# Substitutions in a helical minibinder against UPF0122 protein KHY51_09955

The only phenylalanine of the target, UPF0122 protein KHY51_09955 from Bacillota, lay beside an aspartate in a largely helical site of leucine-rich surfaces and acidic patches. A 90-residue minibinder with two helices was varied against this site. All structures and binding outcomes described here were computed predictions, and none was measured experimentally.

Target sequence: MLSDINDITRASLLYDFYGALLTEKQRSVMALYHEENLSLSEIADEYGISRQAVHDALKKAEQALEDYENKLKLIDKLKKTANAAESLKRELKLLEESADIGGQAKIHLRNIKDIVAGLED

Starting binder sequence: MKSKKEEREERRLERELERILIYIEIVAQFSAIRILLKRIIDRMMKSGSPFIDELEEILKRLEKIQDEAEEMLEKQVEKFKKIVEKREKS

Predicted starting complex, target first:
């Protein structure tokens, strides 16, 4: 089961989110790497090209995916949302422990407000 | 034994399910957060806390955020259904 977004490699997330926007050639190489789990050497054998040419093709495809993320920020948003949920749970538990007492409760309430405002942007 | 095309389609579906599970986990986390916040509000109402109005406002804002996450989950599920429907027709 997926328990933490941080366990998924960035390259895999980029491919999952933006792979459909790649050219057919770029997608073909990336599919062998990310979907079929072939090594660079195995991909090179499949296409009859050098390992360096496979590396260069993957690097170009990854840069194209990064360019899409720089514009759309879908992965960044997903990670911020997951991290914010963890922070909210922690602050709410601390607020509950402080009950209605004093300056400590106000600190946690302020932190909660800041986290929520960040999610709304 | 499965063809390479069938194996690729199965892995595509598995990755789409993994993405759906991520959204489900996010929605579940916000659901748990709202339950905890409602419990805190209930306790503070019994004590007459001055923080109740602010916490109720935060609860409304979290409901909106969760609605947005639920909408994204619905879109991912719909995308998955379309992939399955196309596979069954081919």
């Amino acid at each position: 089961m997926l328990s933490d977004i941080n366990d998924i490699t960035r390259a895999s997330l980029l491919y999952d989110f933006y792979g459909a926007l790649l050219t057919e050639k770029q997608r073909s190489v990336m599919a062998l790497y990310h979907e079929e789990n072939l090594s660079l050497s195995e991909i090179a054998d499949e296409y009859g090209i050098s390992r360096q040419a496979v590396h260069d093709a993957l690097k170009k495809a990854e840069q194209a995916l990064e360019d899409y993320e720089n514009k759309l920020k879908l992965i960044d948003k997903l990670k911020k949302t997951a991290n914010a949920a963890e922070s909210l749970k922690r602050e709410l538990k601390l607020l509950e422990e402080s009950a209605d007492i004093g300056g400590q409760a106000k600190i946690h309430l302020r932190n909660i407000k800041d986290i929520v405002a960040g999610l709304e942007d | 034994m499965k063809s390479k095309k069938e194996e690729r389609e199965e892995r595509r579906l598995e990755r789409e399910l993994e993405r759906i599970l991520i959204y489900i986990e996010i929605v579940a986390q916000f659901s748990a957060i709202r339950i905890l916040l409602k419990r805190i509000i209930d306790r503070m109402m019994k004590s007459g806390s001055p923080f109740i109005d602010e916490l109720e406002e935060i609860l409304k804002r979290l409901e909106k955020i969760q609605d947005e996450a639920e909408e994204m989950l619905e879109k991912q599920v719909e995308k998955f259904k379309k992939i399955v429907e196309k596979r069954e027709k081919s």

Every substitution was made in the binder. Each mutant was compared with the parent sequence, meaning the best design at that point, and its substitutions were carried forward only where stated.

## F30M+R61Y+L62D

For F30M+R61Y+L62D, the predicted binding verdict was strongly unfavorable. Binder Phe30 had rested against target Thr81, Ala85 and Leu119, whereas methionine reached only Ala85. Binder Tyr61 gave up the arginine's salt bridge to target Glu120, Asp62 lost the leucine's contact with target Val116, and the binder shifted. Reduced packing and a charge at a formerly nonpolar contact were plausible causes, although their effects could not be separated.

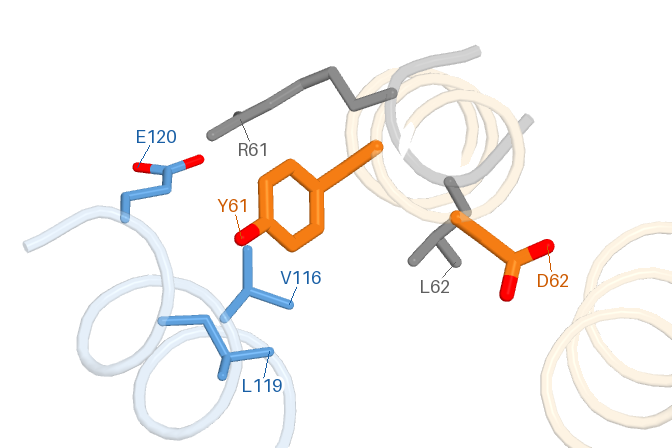
R61Y and L62D near target Val116, Leu119 and Glu120, with the old binder laid onto the new pose (old side chains gray, new ones orange, target residues blue). Here and below, any dashes link polar atoms that lie close in one sampled model; the text counts only contacts that most of the models share.

## E25G+A28E

E25G+A28E seemed to enhance predicted affinity, and this mutant became the parent sequence. Binder Glu25 had only grazed target Ser3, Gly25 made no lasting contact, and position 28 made none before or after. Elsewhere, binder Leu62 gained target Leu88, while binder Arg8 lost its salt bridge to target Glu36. These contacts did not readily explain the gain.

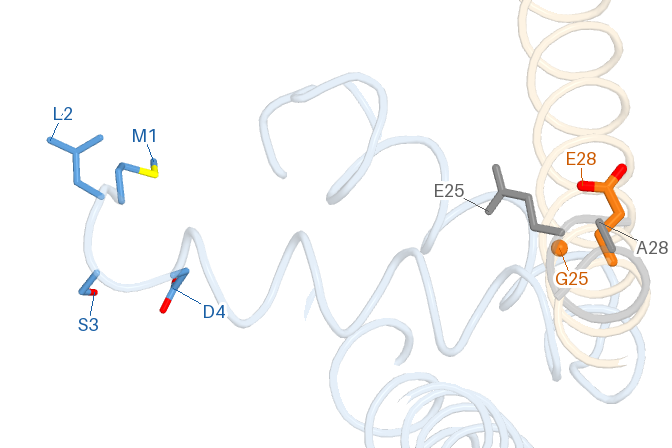
E25G and A28E with target Met1, Leu2, Ser3 and Asp4.

## I22K+F30H+F51L

In mutant I22K+F30H+F51L, predicted binding was greatly diminished, and the binder could not be placed reliably. In the parent sequence, binder Ile22 had met target Phe17, binder Phe30 had spanned target Thr81, Ala85 and Leu119, and binder Phe51 had covered a patch around target Ala105. Putting more polar side chains at the first two sites may have removed important hydrophobic packing.

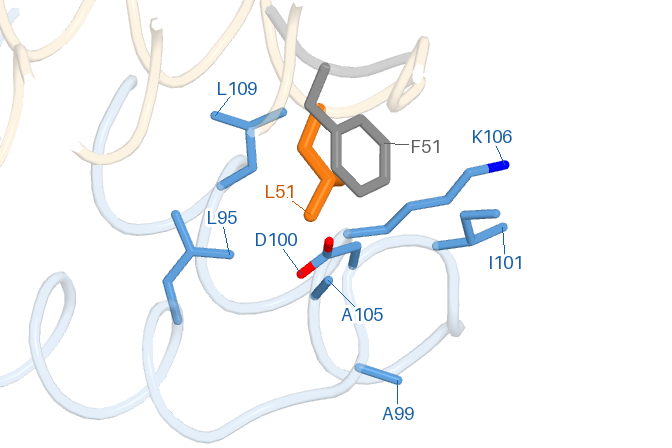
F51L, laid onto the earlier design's pose, near target Ala105, Lys106 and Leu109.

## R8M+I58V

The modelled interaction between the target and the R8M+I58V mutant was essentially unaffected. Binder position 8 had no stable partner as either residue. Binder Val58 kept the isoleucine's contact with target Ile112 but no longer reached Lys113, suggesting that a smaller branched side chain sufficed there.

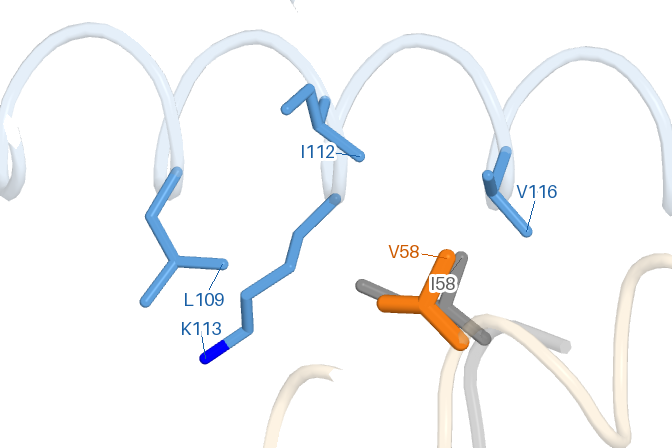
I58V among target Leu109, Ile112, Lys113 and Val116.

## R11N+F30K+S49L

In the computed complex, R11N+F30K+S49L bound far less favorably than the parent sequence, and no dependable arrangement emerged. Binder Arg11 had lain against target Glu36, and binder Ser49 had just reached target Asp100. Lysine at binder position 30 replaced a ring on a largely nonpolar patch with a charge that would be costly to bury, a likely but unisolated cause.

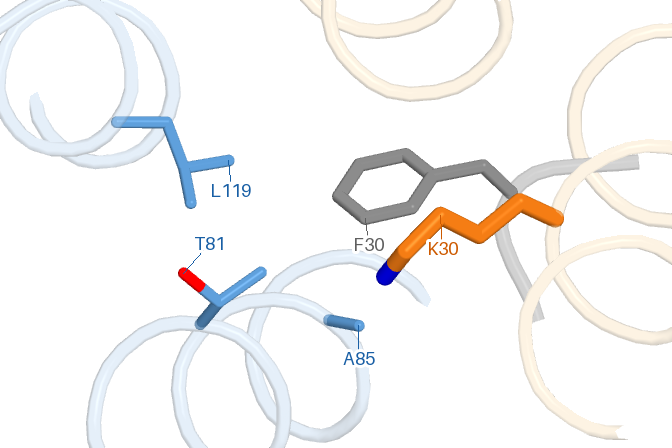
F30K, laid onto the earlier design's pose, with target Thr81, Ala85 and Leu119.

## Q29I+M44Y+I58W

The computed verdict on Q29I+M44Y+I58W was strongly unfavorable. Binder Ile29 lost the glutamine's hydrogen bond to target Glu86, and binder Tyr44 only brushed target Leu95, where methionine had packed. Binder Trp58 added contacts with target Leu109 and Val116, but the binder moved. The bulkier rings may have disturbed the fit between the helices.

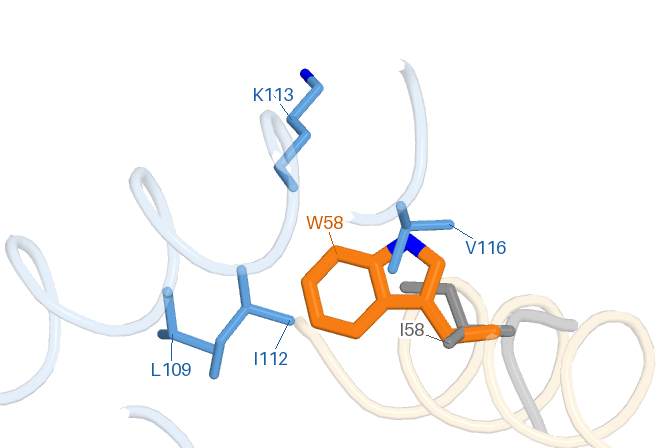
I58W near target Leu109, Ile112, Lys113 and Val116, with the old binder laid onto the new pose.

## S47A+F51L+I83L

S47A+F51L+I83L appeared to leave predicted affinity intact. Binder Ala47 lost the serine's hydrogen bond to target Asp100, and binder Leu51 merely skimmed target Ala105 and Leu109, where phenylalanine had packed broadly. Binder position 83 stayed out of contact. The interactions around the binder's loop thus seemed to contribute little.

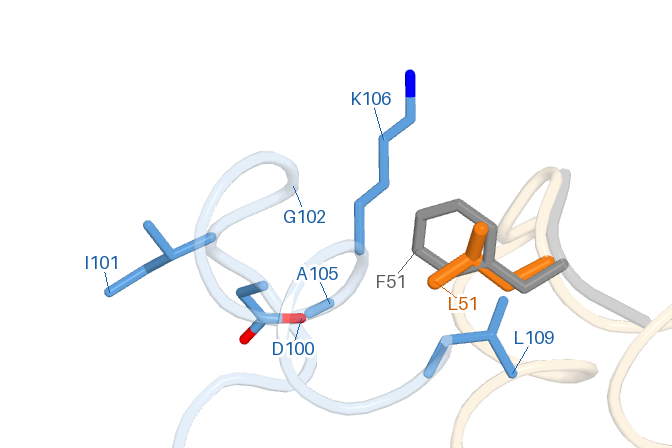
F51L beside target Asp100, Ala105, Lys106 and Leu109.

## F30H+L37N+M44Q

With F30H+L37N+M44Q, modelled binding fell sharply, and the binder's placement became uncertain. Binder Phe30, Leu37 and Met44 had contacted target Leu119, Leu92 and Leu95, respectively, among other residues. All three became more polar, which probably deprived those leucines of a complementary hydrophobic face.

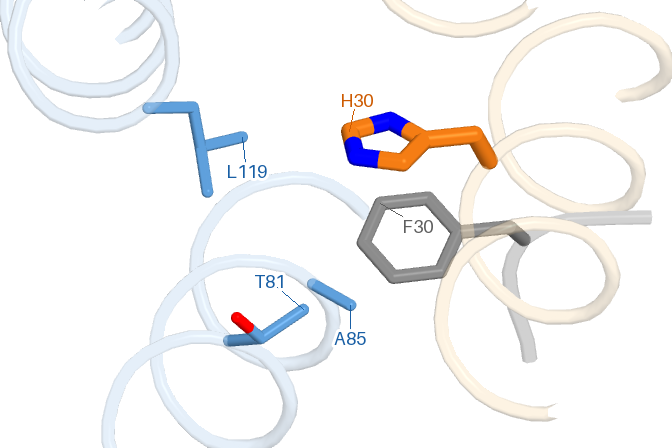
F30H with target Thr81, Ala85 and Leu119.

## E18R+I24L+I33L

The predicted interaction benefited from E18R+I24L+I33L, and all three substitutions were carried forward. Binder Glu18 had sat near the like-charged target Asp16, whereas Arg18 formed a salt bridge with it. Binder Leu24 gained a contact with target Leu2, and binder Leu33 kept the isoleucine's partners, target Ala85, Leu88 and Lys89. Turning repulsion into attraction was a plausible explanation, though it was not tested alone.

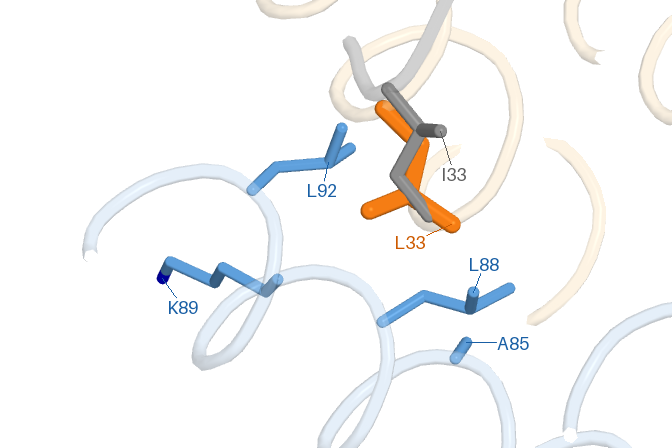
I33L among target Ala85, Leu88, Lys89 and Leu92.

## L21I+L33V+F51L

L21I+L33V+F51L was modelled to bind about as favorably as the parent sequence. Binder Ile21 settled against target Ser3, which leucine had only grazed, and binder Val33 retained target Ala85, Leu88 and Lys89. Leu51 again loosened the binder's loop contacts. Binder position 33 therefore seemed to accept several aliphatic shapes.

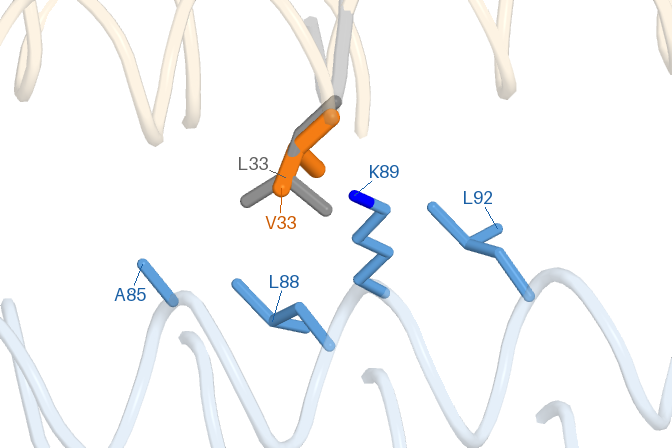
L33V among target Ala85, Leu88, Lys89 and Leu92.

## G25P+E54D+K82E

For G25P+E54D+K82E, the predicted verdict was strongly unfavorable. Binder Pro25 met target Met1, replacing the glycine's slight contact with target Leu2. Binder Asp54 preserved the salt bridge to target Lys113, and binder position 82 remained unengaged. Proline lacks the amide hydrogen needed for helical hydrogen bonding, so it may have distorted the first helix, where binder Arg11 and Arg15 both lost contacts.

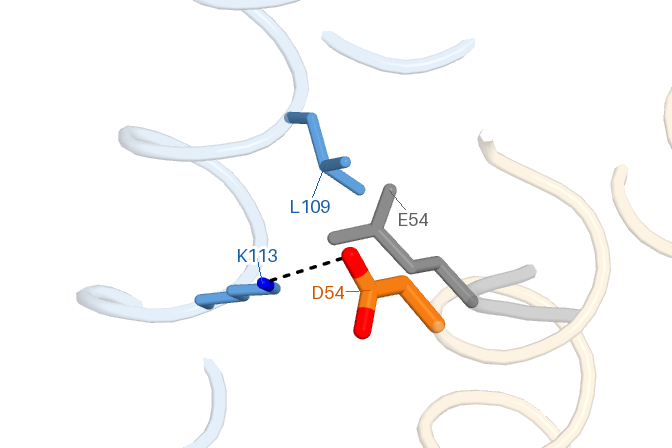
E54D beside target Leu109 and Lys113.

## I22Y+E54Q

I22Y+E54Q seemed to leave computed affinity about the same. Binder Ile22 had contacted target Ile5, Ile8 and Phe17. Tyrosine lost the first, added target Leu13 and Leu78, and hydrogen-bonded to target Asp16. Binder Gln54 replaced the salt bridge to target Lys113 with a hydrogen bond. Either both changes mattered little or they offset each other.

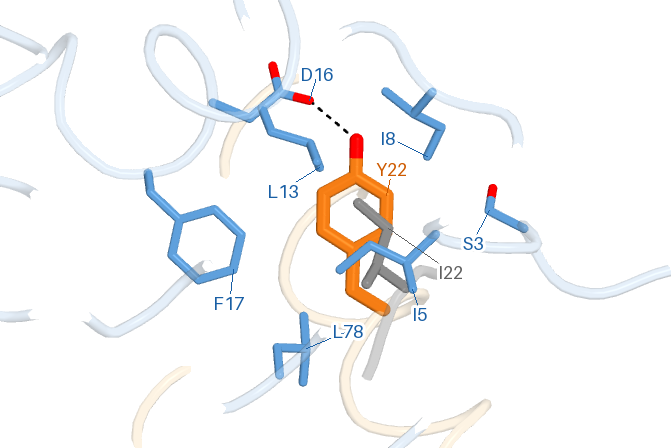
I22Y among target Ile8, Leu13, Asp16, Phe17 and Leu78.

## M44R+F51L

In mutant M44R+F51L, predicted binding was preserved. Binder Arg44 exchanged the methionine's packing against target Leu95 for hydrogen bonds to the backbone of target Leu95 and Ser98, plus a salt bridge to Asp100. Binder Leu51 made only glancing contacts. The new polar bonds may have compensated for the lost packing.

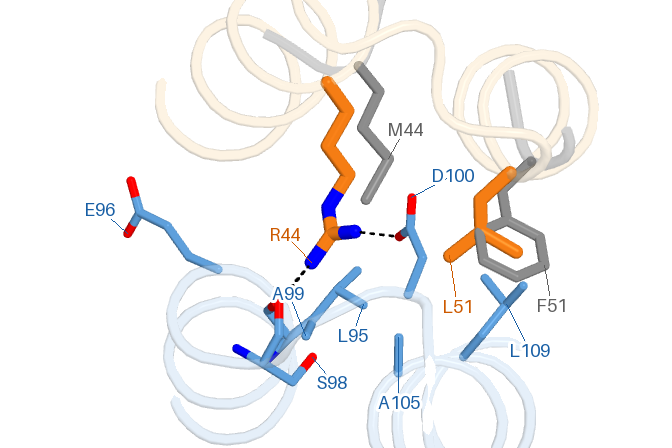
M44R and F51L near target Leu95, Ser98, Asp100 and Leu109.

## R11E+L24G+F51Y

The modelled interaction was largely unaffected by R11E+L24G+F51Y. Binder Glu11 kept target Ala31 but lost the salt bridge to Glu36, and binder Gly24 scarcely reached target Leu2. Binder Tyr51 retained target Ala105 and Leu109 but not Lys106. A new backbone hydrogen bond between binder Leu21 and target Ser3 possibly helped balance these losses.

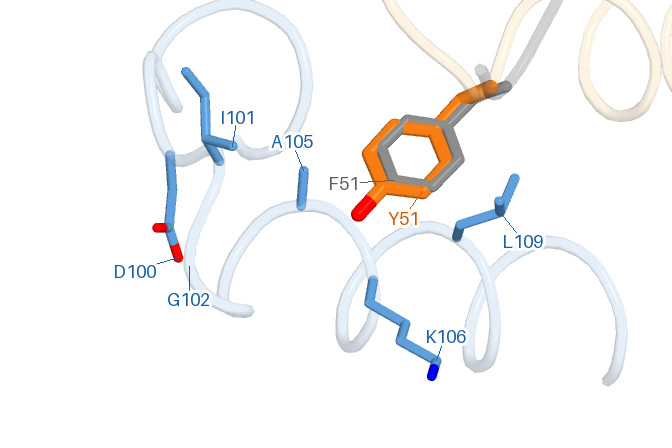
F51Y beside target Ala105, Lys106 and Leu109.

## R18E+G25E+I65T

In the computed complex, R18E+G25E+I65T bound less favorably than the parent sequence. Binder Glu18 lost the salt bridge to target Asp16, while binder Glu25 lay against target Met1. Binder Thr65 only brushed target Leu119, where isoleucine had packed. The result fitted a preference for arginine at binder position 18, but the reversal at 25 and the weaker packing at 65 could also have contributed.

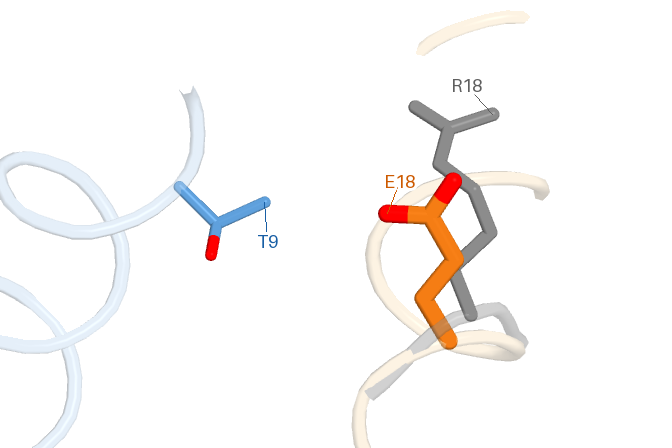
R18E with target Thr9, the old binder laid onto the new pose.

## R11H+S49L+A69Y

The predicted verdict on R11H+S49L+A69Y was favorable, and this mutant became the parent sequence. Binder His11 kept target Ala31 and Glu35 and replaced the salt bridge to Glu36 with a hydrogen bond. Two previously unengaged binder positions joined the interface: Leu49 met target Ala99, and Tyr69 lay against target Leu78 and Thr81, hydrogen-bonding to the latter. This added coverage probably helped, though no single substitution could be credited.

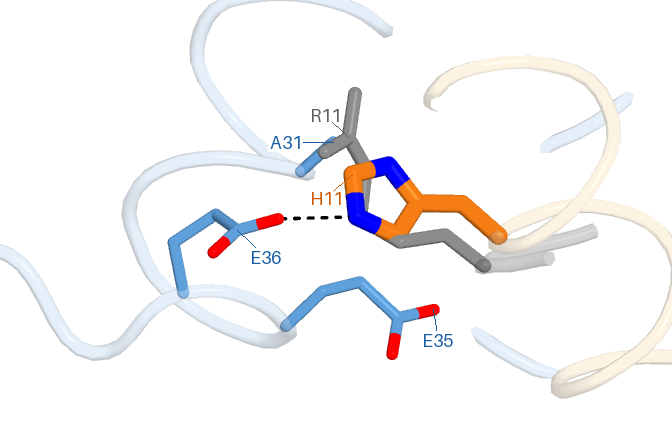
R11H beside target Ala31, Glu35 and Glu36.

## L21A+I22V

L21A+I22V appeared to leave predicted affinity intact. Binder Ala21 contacted target Ser3 instead of Met1, and binder Val22 kept target Ile5 and Phe17 while losing Ile8. Smaller nonpolar side chains seemed adequate near the target's amino terminus.

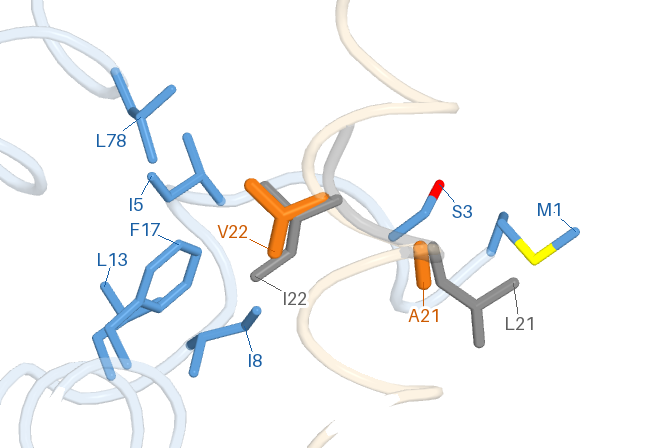
L21A and I22V near target Met1, Ser3, Ile5, Ile8 and Phe17.

## K4Y+R15E+E28L

With K4Y+R15E+E28L, modelled binding was diminished. Binder Tyr4 traded the lysine's salt bridge to target Glu46 for hydrogen bonds to target Glu24 and Ser28. Binder Glu15 kept the hydrogen bond to target Tyr15 and paired with Arg27, but lost contact with Asp16 and approached the like-charged Glu35. Binder position 28 still contacted target Leu2. Removing two positive charges near a mostly acidic surface may have outweighed the new bonds.

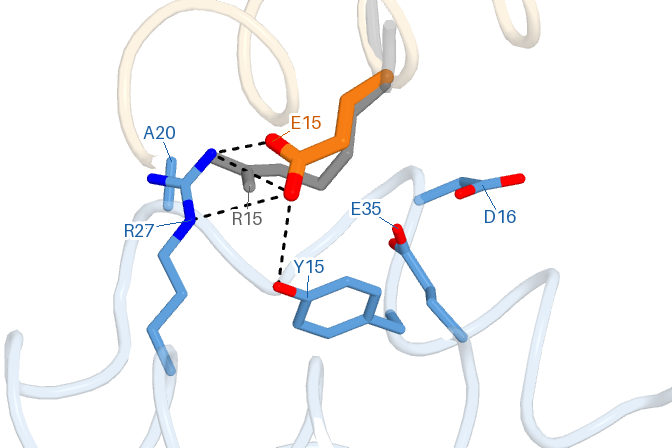
R15E among target Tyr15, Asp16, Arg27 and Glu35.

## The resulting design and the target's preferences

The best design was the R11H+S49L+A69Y mutant, which also carried E25G+A28E and E18R+I24L+I33L. It was predicted to bind far more favorably than the starting design, with a confidently modelled interface.

Final binder sequence: MKSKKEEREEHRLERELRRILIYLGIVEQFSALRILLKRIIDRMMKSGLPFIDELEEILKRLEKIQDEYEEMLEKQVEKFKKIVEKREKS

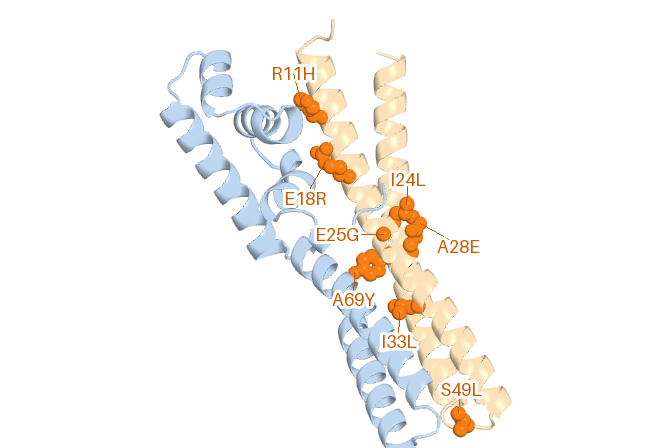
The whole final complex, with the target pale blue, the binder pale orange and side chains that differ from the start as orange spheres.

The predictions favored a continuous hydrophobic face, with binder Phe30 against target Thr81, Ala85 and Leu119. Aliphatic binder residues at 33, 37, 58 and 65 covered target Leu88, Leu92, Ile112 and Leu119, respectively, and binder Leu49 and Tyr69 extended the face. Every mutant that replaced Phe30 fared far worse, although each carried other substitutions. Around this face, the favored design set binder Lys4, Arg18, Arg43 and Arg61 against target Glu46, Asp16, Glu96 and Glu120.

The predictions tolerated valine at binder positions 22, 33 and 58, tyrosine at 22, leucine or tyrosine at 51, and arginine at 44. As far as combined substitutions could show, they argued against polar replacements at binder positions 30, 37 and 62, lysine at 22, bulky rings at 44 and 58 together, proline within the first helix, and glutamate at 15 or 18 near the target's acidic patch.